The starting design was a 77-residue minibinder directed at a serine/threonine-protein phosphatase from Protostomia. No assay was performed, and every structure and effect on binding described here is a model's prediction.

Target sequence: MSEDEIRSLCLLAREVFLQQPILLELAAPLKVCGDIHGQYSDLLRLFEHGGFPPHSNYLFLGDYVDRGKQSLETICLLLAYKVKFPENFFLLRGNHECASINQIYGFYDECKRRYSVRLWKTFTDCFNCLPIAAVIHDKIFCCHGGLSPDLQSLEQVGLLHRFHVKFLFFSFFQHSY

Starting binder: GLLLRLLPDDDDWDGDITIRITVVDGFLIITIRFPSPDDPDEEEEVTIIVPVPDDADDNVTETYTVDPDDDLEIFIV

Computed backbone of the complex, before any changes:
Amino acid sequence: MSEDEIRSLCLLAREVFLQQPILLELAAPLKVCGDIHGQYSDLLRLFEHGGFPPHSNYLFLGDYVDRGKQSLETICLLLAYKVKFPENFFLLRGNHECASINQIYGFYDECKRRYSVRLWKTFTDCFNCLPIAAVIHDKIFCCHGGLSPDLQSLEQVGLLHRFHVKFLFFSFFQHSY
Amino acid sequence: GLLLRLLPDDDDWDGDITIRITVVDGFLIITIRFPSPDDPDEEEEVTIIVPVPDDADDNVTETYTVDPDDDLEIFIV
Repeated sequence: MSEDEIRSLCLLAREVFLQQPILLELAAPLKVCGDIHGQYSDLLRLFEHGGFPPHSNYLFLGDYVDRGKQSLETICLLLAYKVKFPENFFLLRGNHECASINQIYGFYDECKRRYSVRLWKTFTDCFNCLPIAAVIHDKIFCCHGGLSPDLQSLEQVGLLHRFHVKFLFFSFFQHSY
Repeated sequence: GLLLRLLPDDDDWDGDITIRITVVDGFLIITIRFPSPDDPDEEEEVTIIVPVPDDADDNVTETYTVDPDDDLEIFIV
């Protein structure tokens, strides 16, 4: 995609975000997805497994950019699906959809290297309009998580001990900061 | 990270909430089934899908029934 096409995509997506509430009210069935961090191959594999939009309804909880090598491909695909299927595809704001964070952890450098700093500012304006949270059927509250500094409970890891899952676990929040 | 929270003190649940956890094909899949708020004879489903590194522990499955008196949060780092 050219820089002008990406900018147009950001402007279209920004319009959709502004027309929808900051707290989303959603219905099941729904597939809920966490961090992608610029891993475009993981995103494509996820859609192959869960179904490509609009055949499945999706909610992504943020952290689309930074760390991985293909943040631009990742965020552009997600924004394109949001523009095309605004009632079947939803994106929340994570802590990496913030200029102060993504200036440090890779997205700024990717934008500057492949396009321009102006494009990075365009993404910043778009990210500022992302919704913050969602509630599914008034029963299930969803938001971007993981800012607890006290996440050290071995009991939470113990819930997953029998599954031998080395990288993921269930936990209860102990504090909100 | 990812946070889902079942809202506390929900006296409107007319049935069991079940959580199935499966690791398959490089994904952690958490399926939450709950009674439909609109029709208690039907169930709704929310699926959490998280890519995980390649591991030899594929096809591991466990199922929980949630005590309706308990608060439940799902948190993935």

The binder's first strand paired through its backbone with target Lys139 to Gly145, and its fourth with target Leu30 and Val32. Binder Phe27 rested on a helix bearing target Arg45, Leu46 and His49. Each step below altered the incumbent, the best binder up to that point.

## Step 1: Position 74

Isoleucine 74, which lay against target Phe170, was changed to phenylalanine. The mutant was classed as affinity-reducing in the prediction. The ring only grazed target Leu160, and the binder shifted, bringing its Val52 onto target Phe172. The larger side chain probably fitted the old spot poorly.

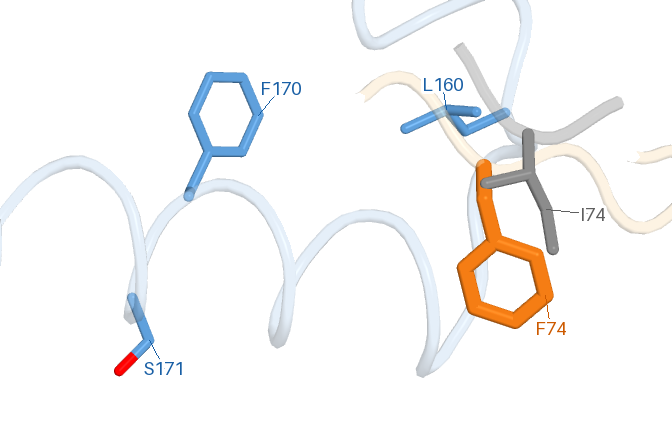
Isoleucine 74 to phenylalanine, with the old side chain gray, the new one orange, and target Leu160, Phe170 and Ser171 blue. In every panel, a dashed line is a polar contact in that particular model; only those that persist from model to model count as bonds in the text.

## Step 2: Positions 12, 30 and 48

This step changed aspartate 12 to tyrosine, isoleucine 30 to leucine and isoleucine 48 to serine. Asp12 had brushed target Lys139 and Ile48 target Val32, while Ile30 had no stable contact. The variant's predicted binding fell far short of the incumbent's. No reliable pose emerged, and such light original contacts did not explain why.

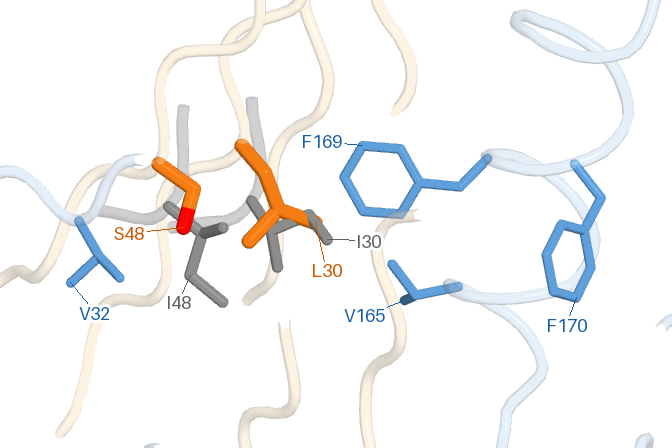
Isoleucine 30 to leucine and isoleucine 48 to serine, with target Val32, Val165, Phe169 and Phe170.

## Step 3: Positions 12, 34 and 73

Next came aspartate 12 to valine, phenylalanine 34 to valine and glutamate 73 to aspartate. Only Phe34 had substantial contacts, with target His137 and Ile140. Together they were a large setback for modelled binding. In a shifted pose, Val34 scarcely reached those partners, Val12 held nothing and Asp73 skimmed target Leu159. Losing the ring's broad surface may have contributed.

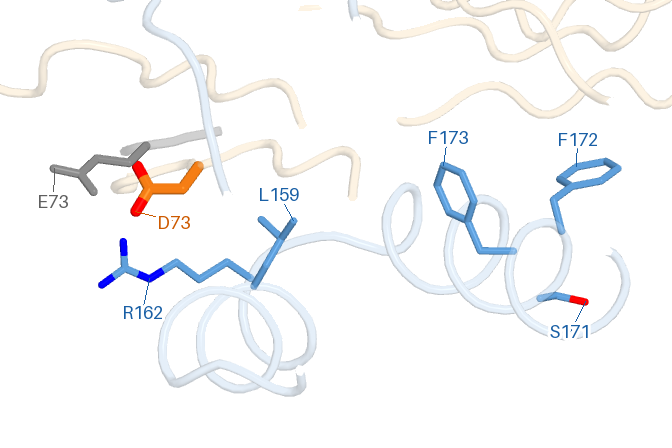
Glutamate 73 to aspartate, with target Leu159, Arg162 and Phe172.

## Step 4: Positions 30, 48 and 53

The changes were isoleucine 30 to histidine, isoleucine 48 to phenylalanine and proline 53 to isoleucine, removing only Ile48's light touch on target Val32. Predicted binding was severely impaired. Phe48 settled against that valine, but the binder moved and its Gly1 lost hydrogen bonds to target Asp35 and His144. A local gain apparently could not offset losses elsewhere.

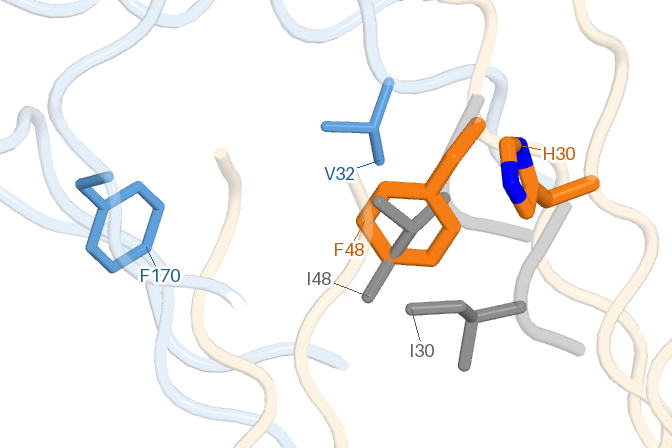
Isoleucine 48 to phenylalanine and isoleucine 30 to histidine, with target Val32 and Phe170.

## Step 5: Positions 2, 4 and 61

This step combined leucine 2 to valine, leucine 4 to glutamate and threonine 61 to tyrosine. Leu2 had contacted target Leu61, and Leu4 target Ile140 and Cys142; Thr61 had no steady partner. The computed classification was affinity-reducing. None of the replacements held the target, and binder Gly1 lost its hydrogen bonds as the pose moved. Glutamate's charge was plausibly unsuited to the nonpolar patch.

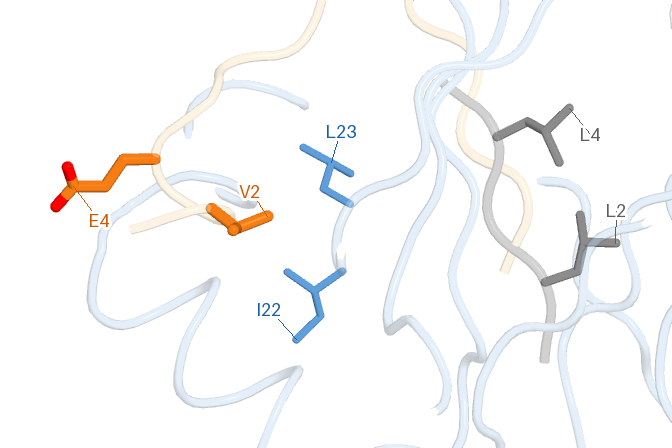
Leucine 2 to valine and leucine 4 to glutamate, with the old binder overlaid on the new pose and target Ile22 and Leu23.

## Step 6: Position 5

Arginine 5, whose backbone hydrogen-bonded to target Phe141, was changed to leucine. The variant was predicted to underperform the incumbent by a wide margin. Leu5 lost that bond and only skimmed target Ile140, Phe141 and Lys166 in a displaced pose. Since leucine offers the same backbone groups, the side chain probably influenced pairing indirectly.

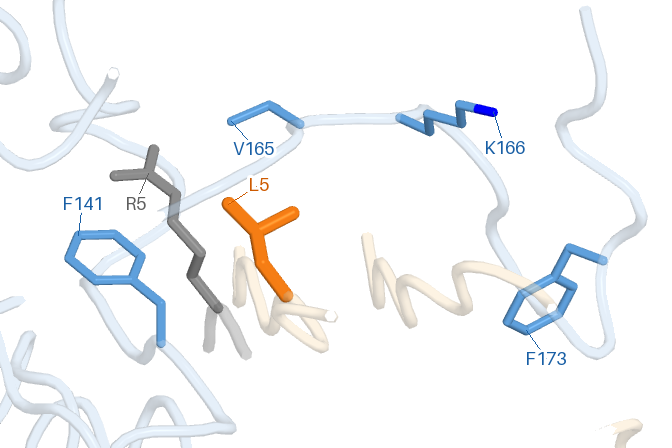
Arginine 5 to leucine, with target Phe141, Val165, Lys166 and Phe173.

## Step 7: Positions 27, 51 and 55

The changes were phenylalanine 27 to histidine, proline 51 to glycine and aspartate 55 to valine. Phe27 had covered target Arg45, Leu46 and His49, Pro51 had met target Asp42, and Asp55 had no lasting contact. The trio was a major setback for predicted binding. No dependable pose remained, perhaps because a more polar ring and a flexible glycine loosened the grip on the helix.

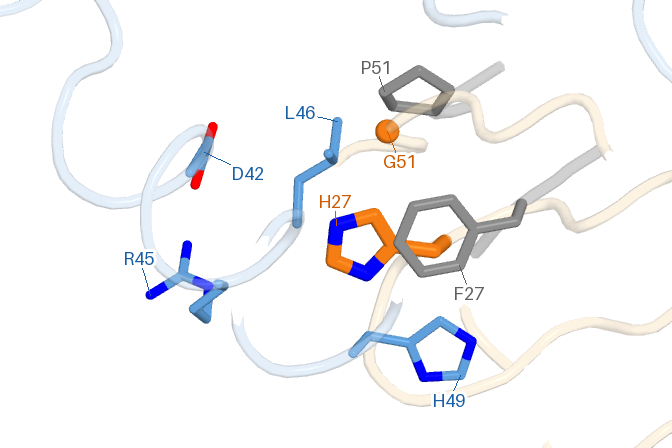
Phenylalanine 27 to histidine and proline 51 to glycine, with target Asp42, Arg45, Leu46 and His49.

## Step 8: Positions 49, 53 and 73

This step changed isoleucine 49 to threonine, proline 53 to methionine and glutamate 73 to leucine. Only Ile49 had been engaged, touching target Lys31, Leu46 and His49 and pairing with target Val32. Modelled binding was badly impaired. The complex could not be placed with confidence. Smaller, polar threonine was a plausible cause, though it was not tested alone.

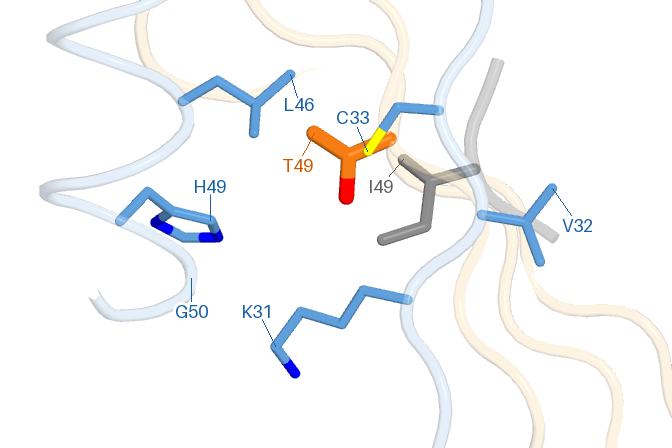
Isoleucine 49 to threonine, with target Lys31, Val32, Leu46 and His49.

## Step 9: Position 3

Leucine 3, which met target Cys143 through both packing and a backbone hydrogen bond, was changed to serine. The prediction classed it as affinity-neutral, and the incumbent stayed. Despite a shift, Ser3 kept the bond while giving up the packing, suggesting that leucine's side chain had added little.

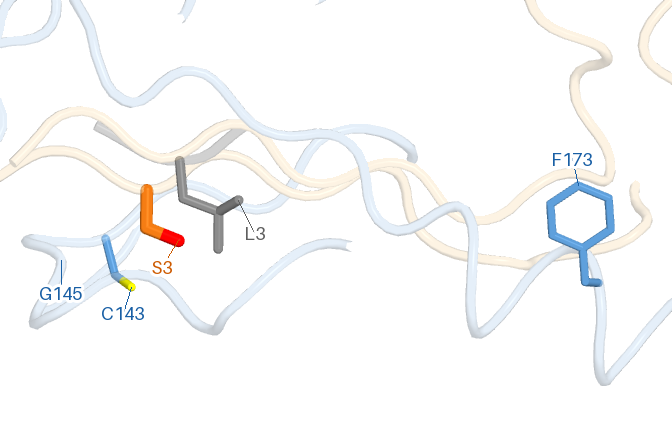
Leucine 3 to serine, with target Cys143, Gly145 and Phe173.

## Step 10: Position 29

Isoleucine 29, which leaned on target His49, was changed to tyrosine. The variant underperformed the incumbent in computed binding. Tyr29 hardly reached the histidine, and binder Pro51 and Phe75 left target Asp42 and Gly145, respectively. The bulkier ring may have nudged the binder out of place.

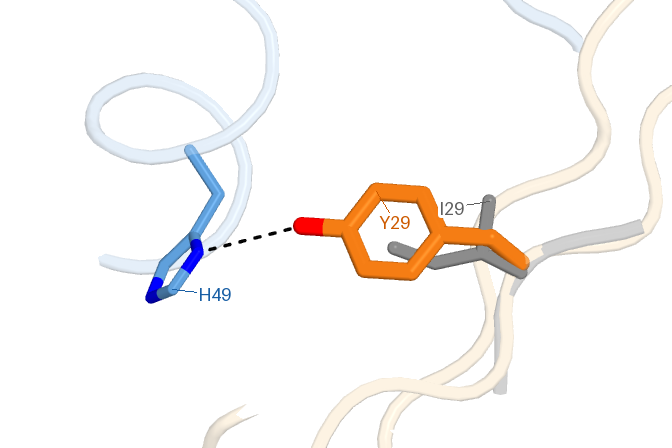
Isoleucine 29 to tyrosine, with the old binder overlaid on the new pose and target His49.

## Step 11: Position 5

Arginine 5, the backbone partner of target Phe141, was changed to isoleucine. This was a setback for predicted binding. Ile5 lost the bond and lay against target Cys142, while binder Leu2 replaced Gly1 as the partner of target Gly145. The strand seemed to have slipped by one residue.

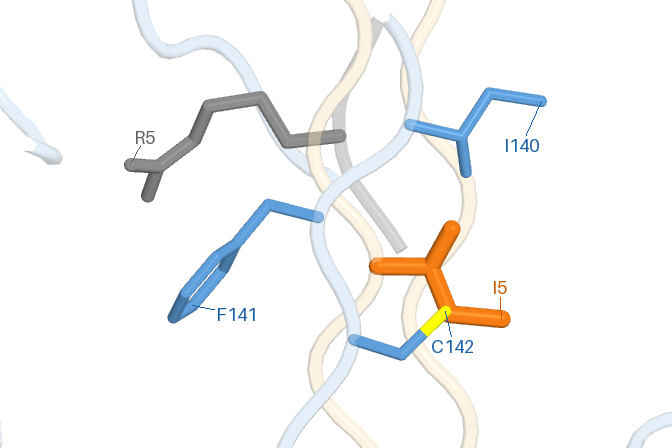
Arginine 5 to isoleucine, with the old binder overlaid on the new pose and target Ile140, Phe141 and Cys142.

## Step 12: Positions 1, 48 and 76

The changes were glycine 1 to alanine, isoleucine 48 to leucine and isoleucine 76 to leucine. Gly1 had hydrogen-bonded to target Asp35, His144 and Gly145, Ile48 had grazed target Val32, and Ile76 had no steady partner. Binding was predicted to be impaired. Ala1 kept its bonds and Leu48 packed against the valine, but the pose shifted and binder Phe75 left target Gly145. These contacts gave no clear explanation.

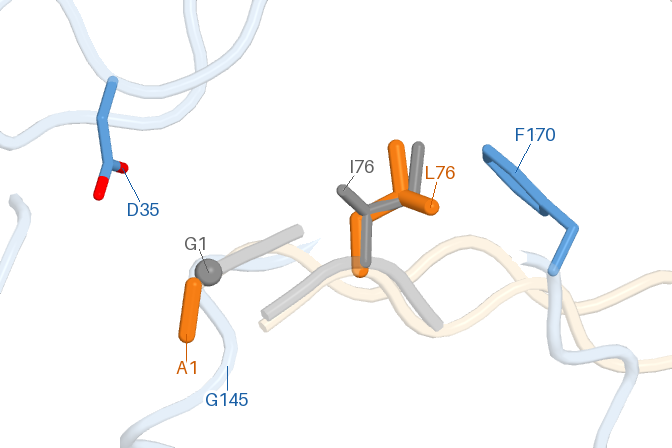
Glycine 1 to alanine and isoleucine 76 to leucine, with the old binder overlaid on the new pose and target Asp35, Gly145 and Phe170.

## Step 13: Position 3

Leucine 3, paired with and resting on target Cys143, was changed to arginine. The mutant was classed as affinity-enhancing in the prediction and became the incumbent. Arg3 kept both interactions, as its long aliphatic stem would allow. The pose adjusted: binder Pro8, Ile32 and Phe34 gained target His175, Ile140 and Lys139, respectively, while binder Trp13 left that lysine. With no new partner for arginine, the benefit may have come from this repositioning.

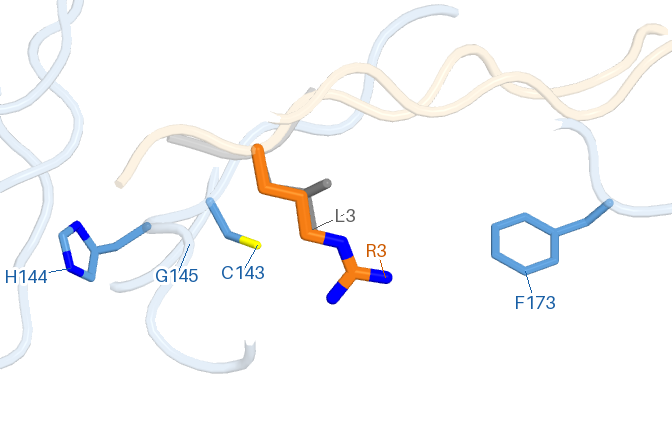
Leucine 3 to arginine, with target Cys143, His144, Gly145 and Phe173.

## Step 14: Positions 45, 53 and 72

This step combined glutamate 45 to valine, proline 53 to glutamate and leucine 72 to phenylalanine. Glu45 had skimmed target Ala28 to Leu30, Pro53 had brushed target His164, and Leu72 had rested on target Phe170. Predicted binding paralleled that of the incumbent, which was retained. Val45 formed a backbone bond with target Leu30, while Glu53 and Phe72 held nothing, so gains and losses may have cancelled.

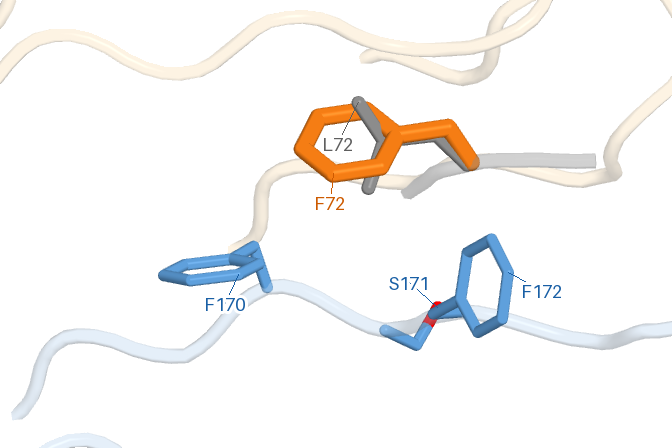
Leucine 72 to phenylalanine, with target Phe170, Ser171 and Phe172.

## Step 15: Positions 5, 27 and 44

The changes were arginine 5 to glutamine, phenylalanine 27 to arginine and glutamate 44 to glycine. Arg5 had paired with target Phe141, Phe27 had covered the target helix, and Glu44 had touched target Ala28 and His137. They were a severe setback for computed binding. No trustworthy pose was found. Arginine beside target Arg45 could have been repelled, but three contact points were altered at once.

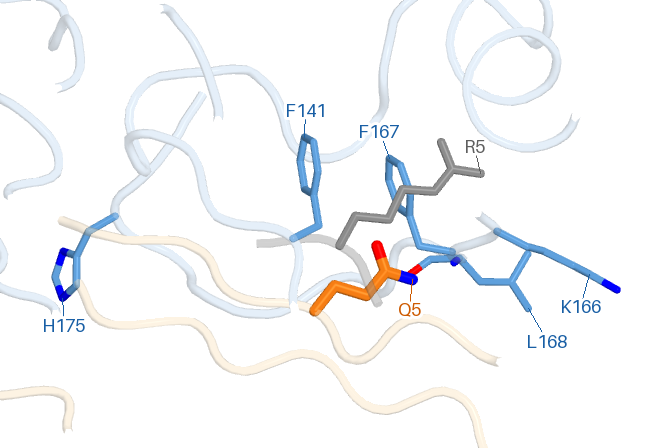
Arginine 5 to glutamine, with target Phe141, Lys166, Phe167 and Leu168.

## Step 16: Positions 6, 44 and 49

This step changed leucine 6 to tryptophan, glutamate 44 to leucine and isoleucine 49 to leucine. Leu6 had grazed target Lys139, Glu44 had touched target Ala28 and His137, and Ile49 had met target Lys31, Val32 and His49. Predicted binding was improved, making this the incumbent. Trp6 lay against target Lys139 and Ile140, and Leu44 kept glutamate's partners. Leu49 traded target Lys31 for Leu46 and still paired with Val32. Added nonpolar packing probably outweighed losing the contacts gained in step 13, though no single change could be credited.

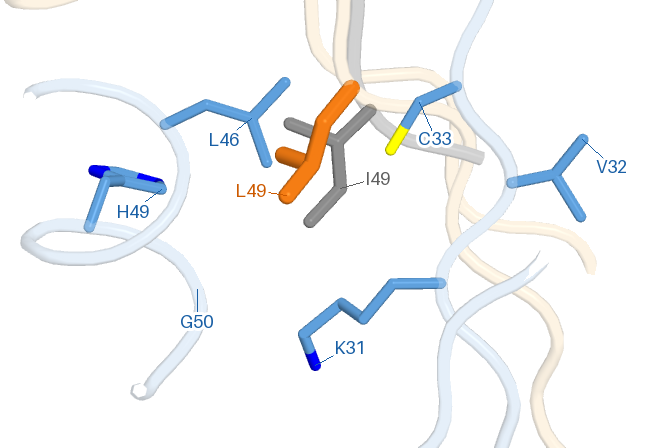
Isoleucine 49 to leucine, with target Lys31, Val32, Leu46 and His49.

## Step 17: Positions 5, 12 and 64

Next came arginine 5 to aspartate, aspartate 12 to serine and tyrosine 64 to aspartate. Only Arg5 had a steady partner, target Phe141. The computed classification was strongly affinity-reducing. Asp5 kept the backbone bond and the other two stayed unengaged, but the pose moved and binder Glu73 lost its pairing with target Leu168. Keeping the bond at position 5 was evidently not enough.

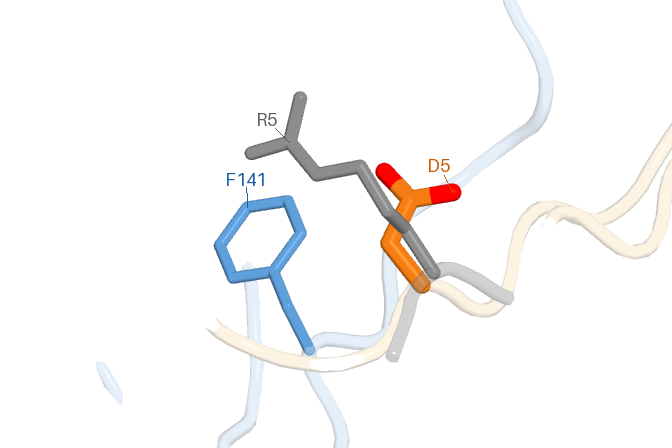
Arginine 5 to aspartate, with target Phe141.

## Step 18: Position 7

Leucine 7, which paired with target Lys139 and packed against it and Phe141, was changed to aspartate. The variant's predicted binding trailed far behind the incumbent's. The binder shifted and Asp7 held no stable contact, probably because a short, charged side chain could not replace leucine's nonpolar surface.

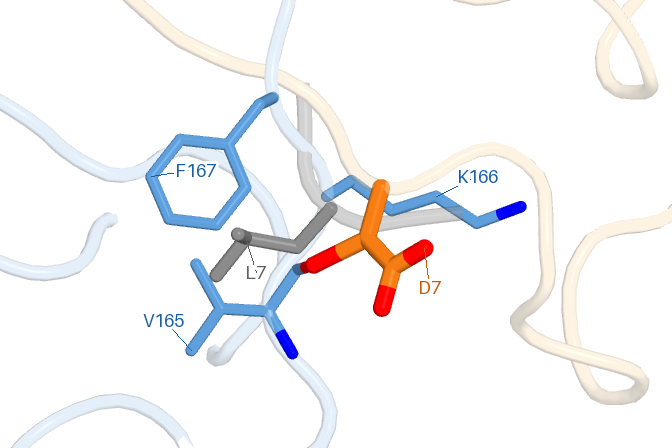
Leucine 7 to aspartate, with the old binder overlaid on the new pose and target Val165, Lys166 and Phe167.

## The resulting design

The best design came from step 16 and carried leucine 3 to arginine, leucine 6 to tryptophan, glutamate 44 to leucine and isoleucine 49 to leucine. It was predicted to bind better than the start, with a confidently modelled interface in which its sixth strand also paired with target Lys166, Leu168 and Phe170.

Final binder: GLRLRWLPDDDDWDGDITIRITVVDGFLIITIRFPSPDDPDEELEVTILVPVPDDADDNVTETYTVDPDDDLEIFIV

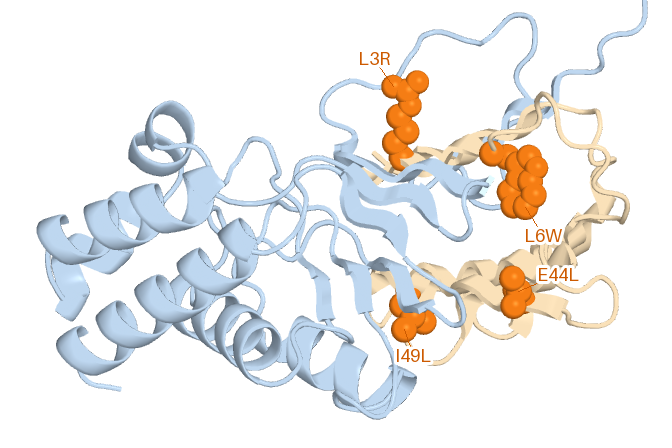
The final complex, with the target pale blue, the binder pale orange and side chains that differ from the start as orange spheres.

The predictions favored backbone pairing backed by nonpolar packing. Along target Lys139 to Gly145, they preferred arginine at binder positions 3 and 5 and leucine at 7. Position 3 tolerated serine, whereas every variant replacing Arg5 fared worse. Combined changes gave less certain support to leucines at 2 and 4, tryptophan at 6, phenylalanine at 34 and leucine at 44.

Against the target helix, the favored binder had Phe27, Leu49 and Pro51, although none was tested alone. The predictions argued against aromatic rings replacing the binder's isoleucines at 29 and 74, against aspartate at 7, and more tentatively against polar or charged residues at 4, 27 and 49.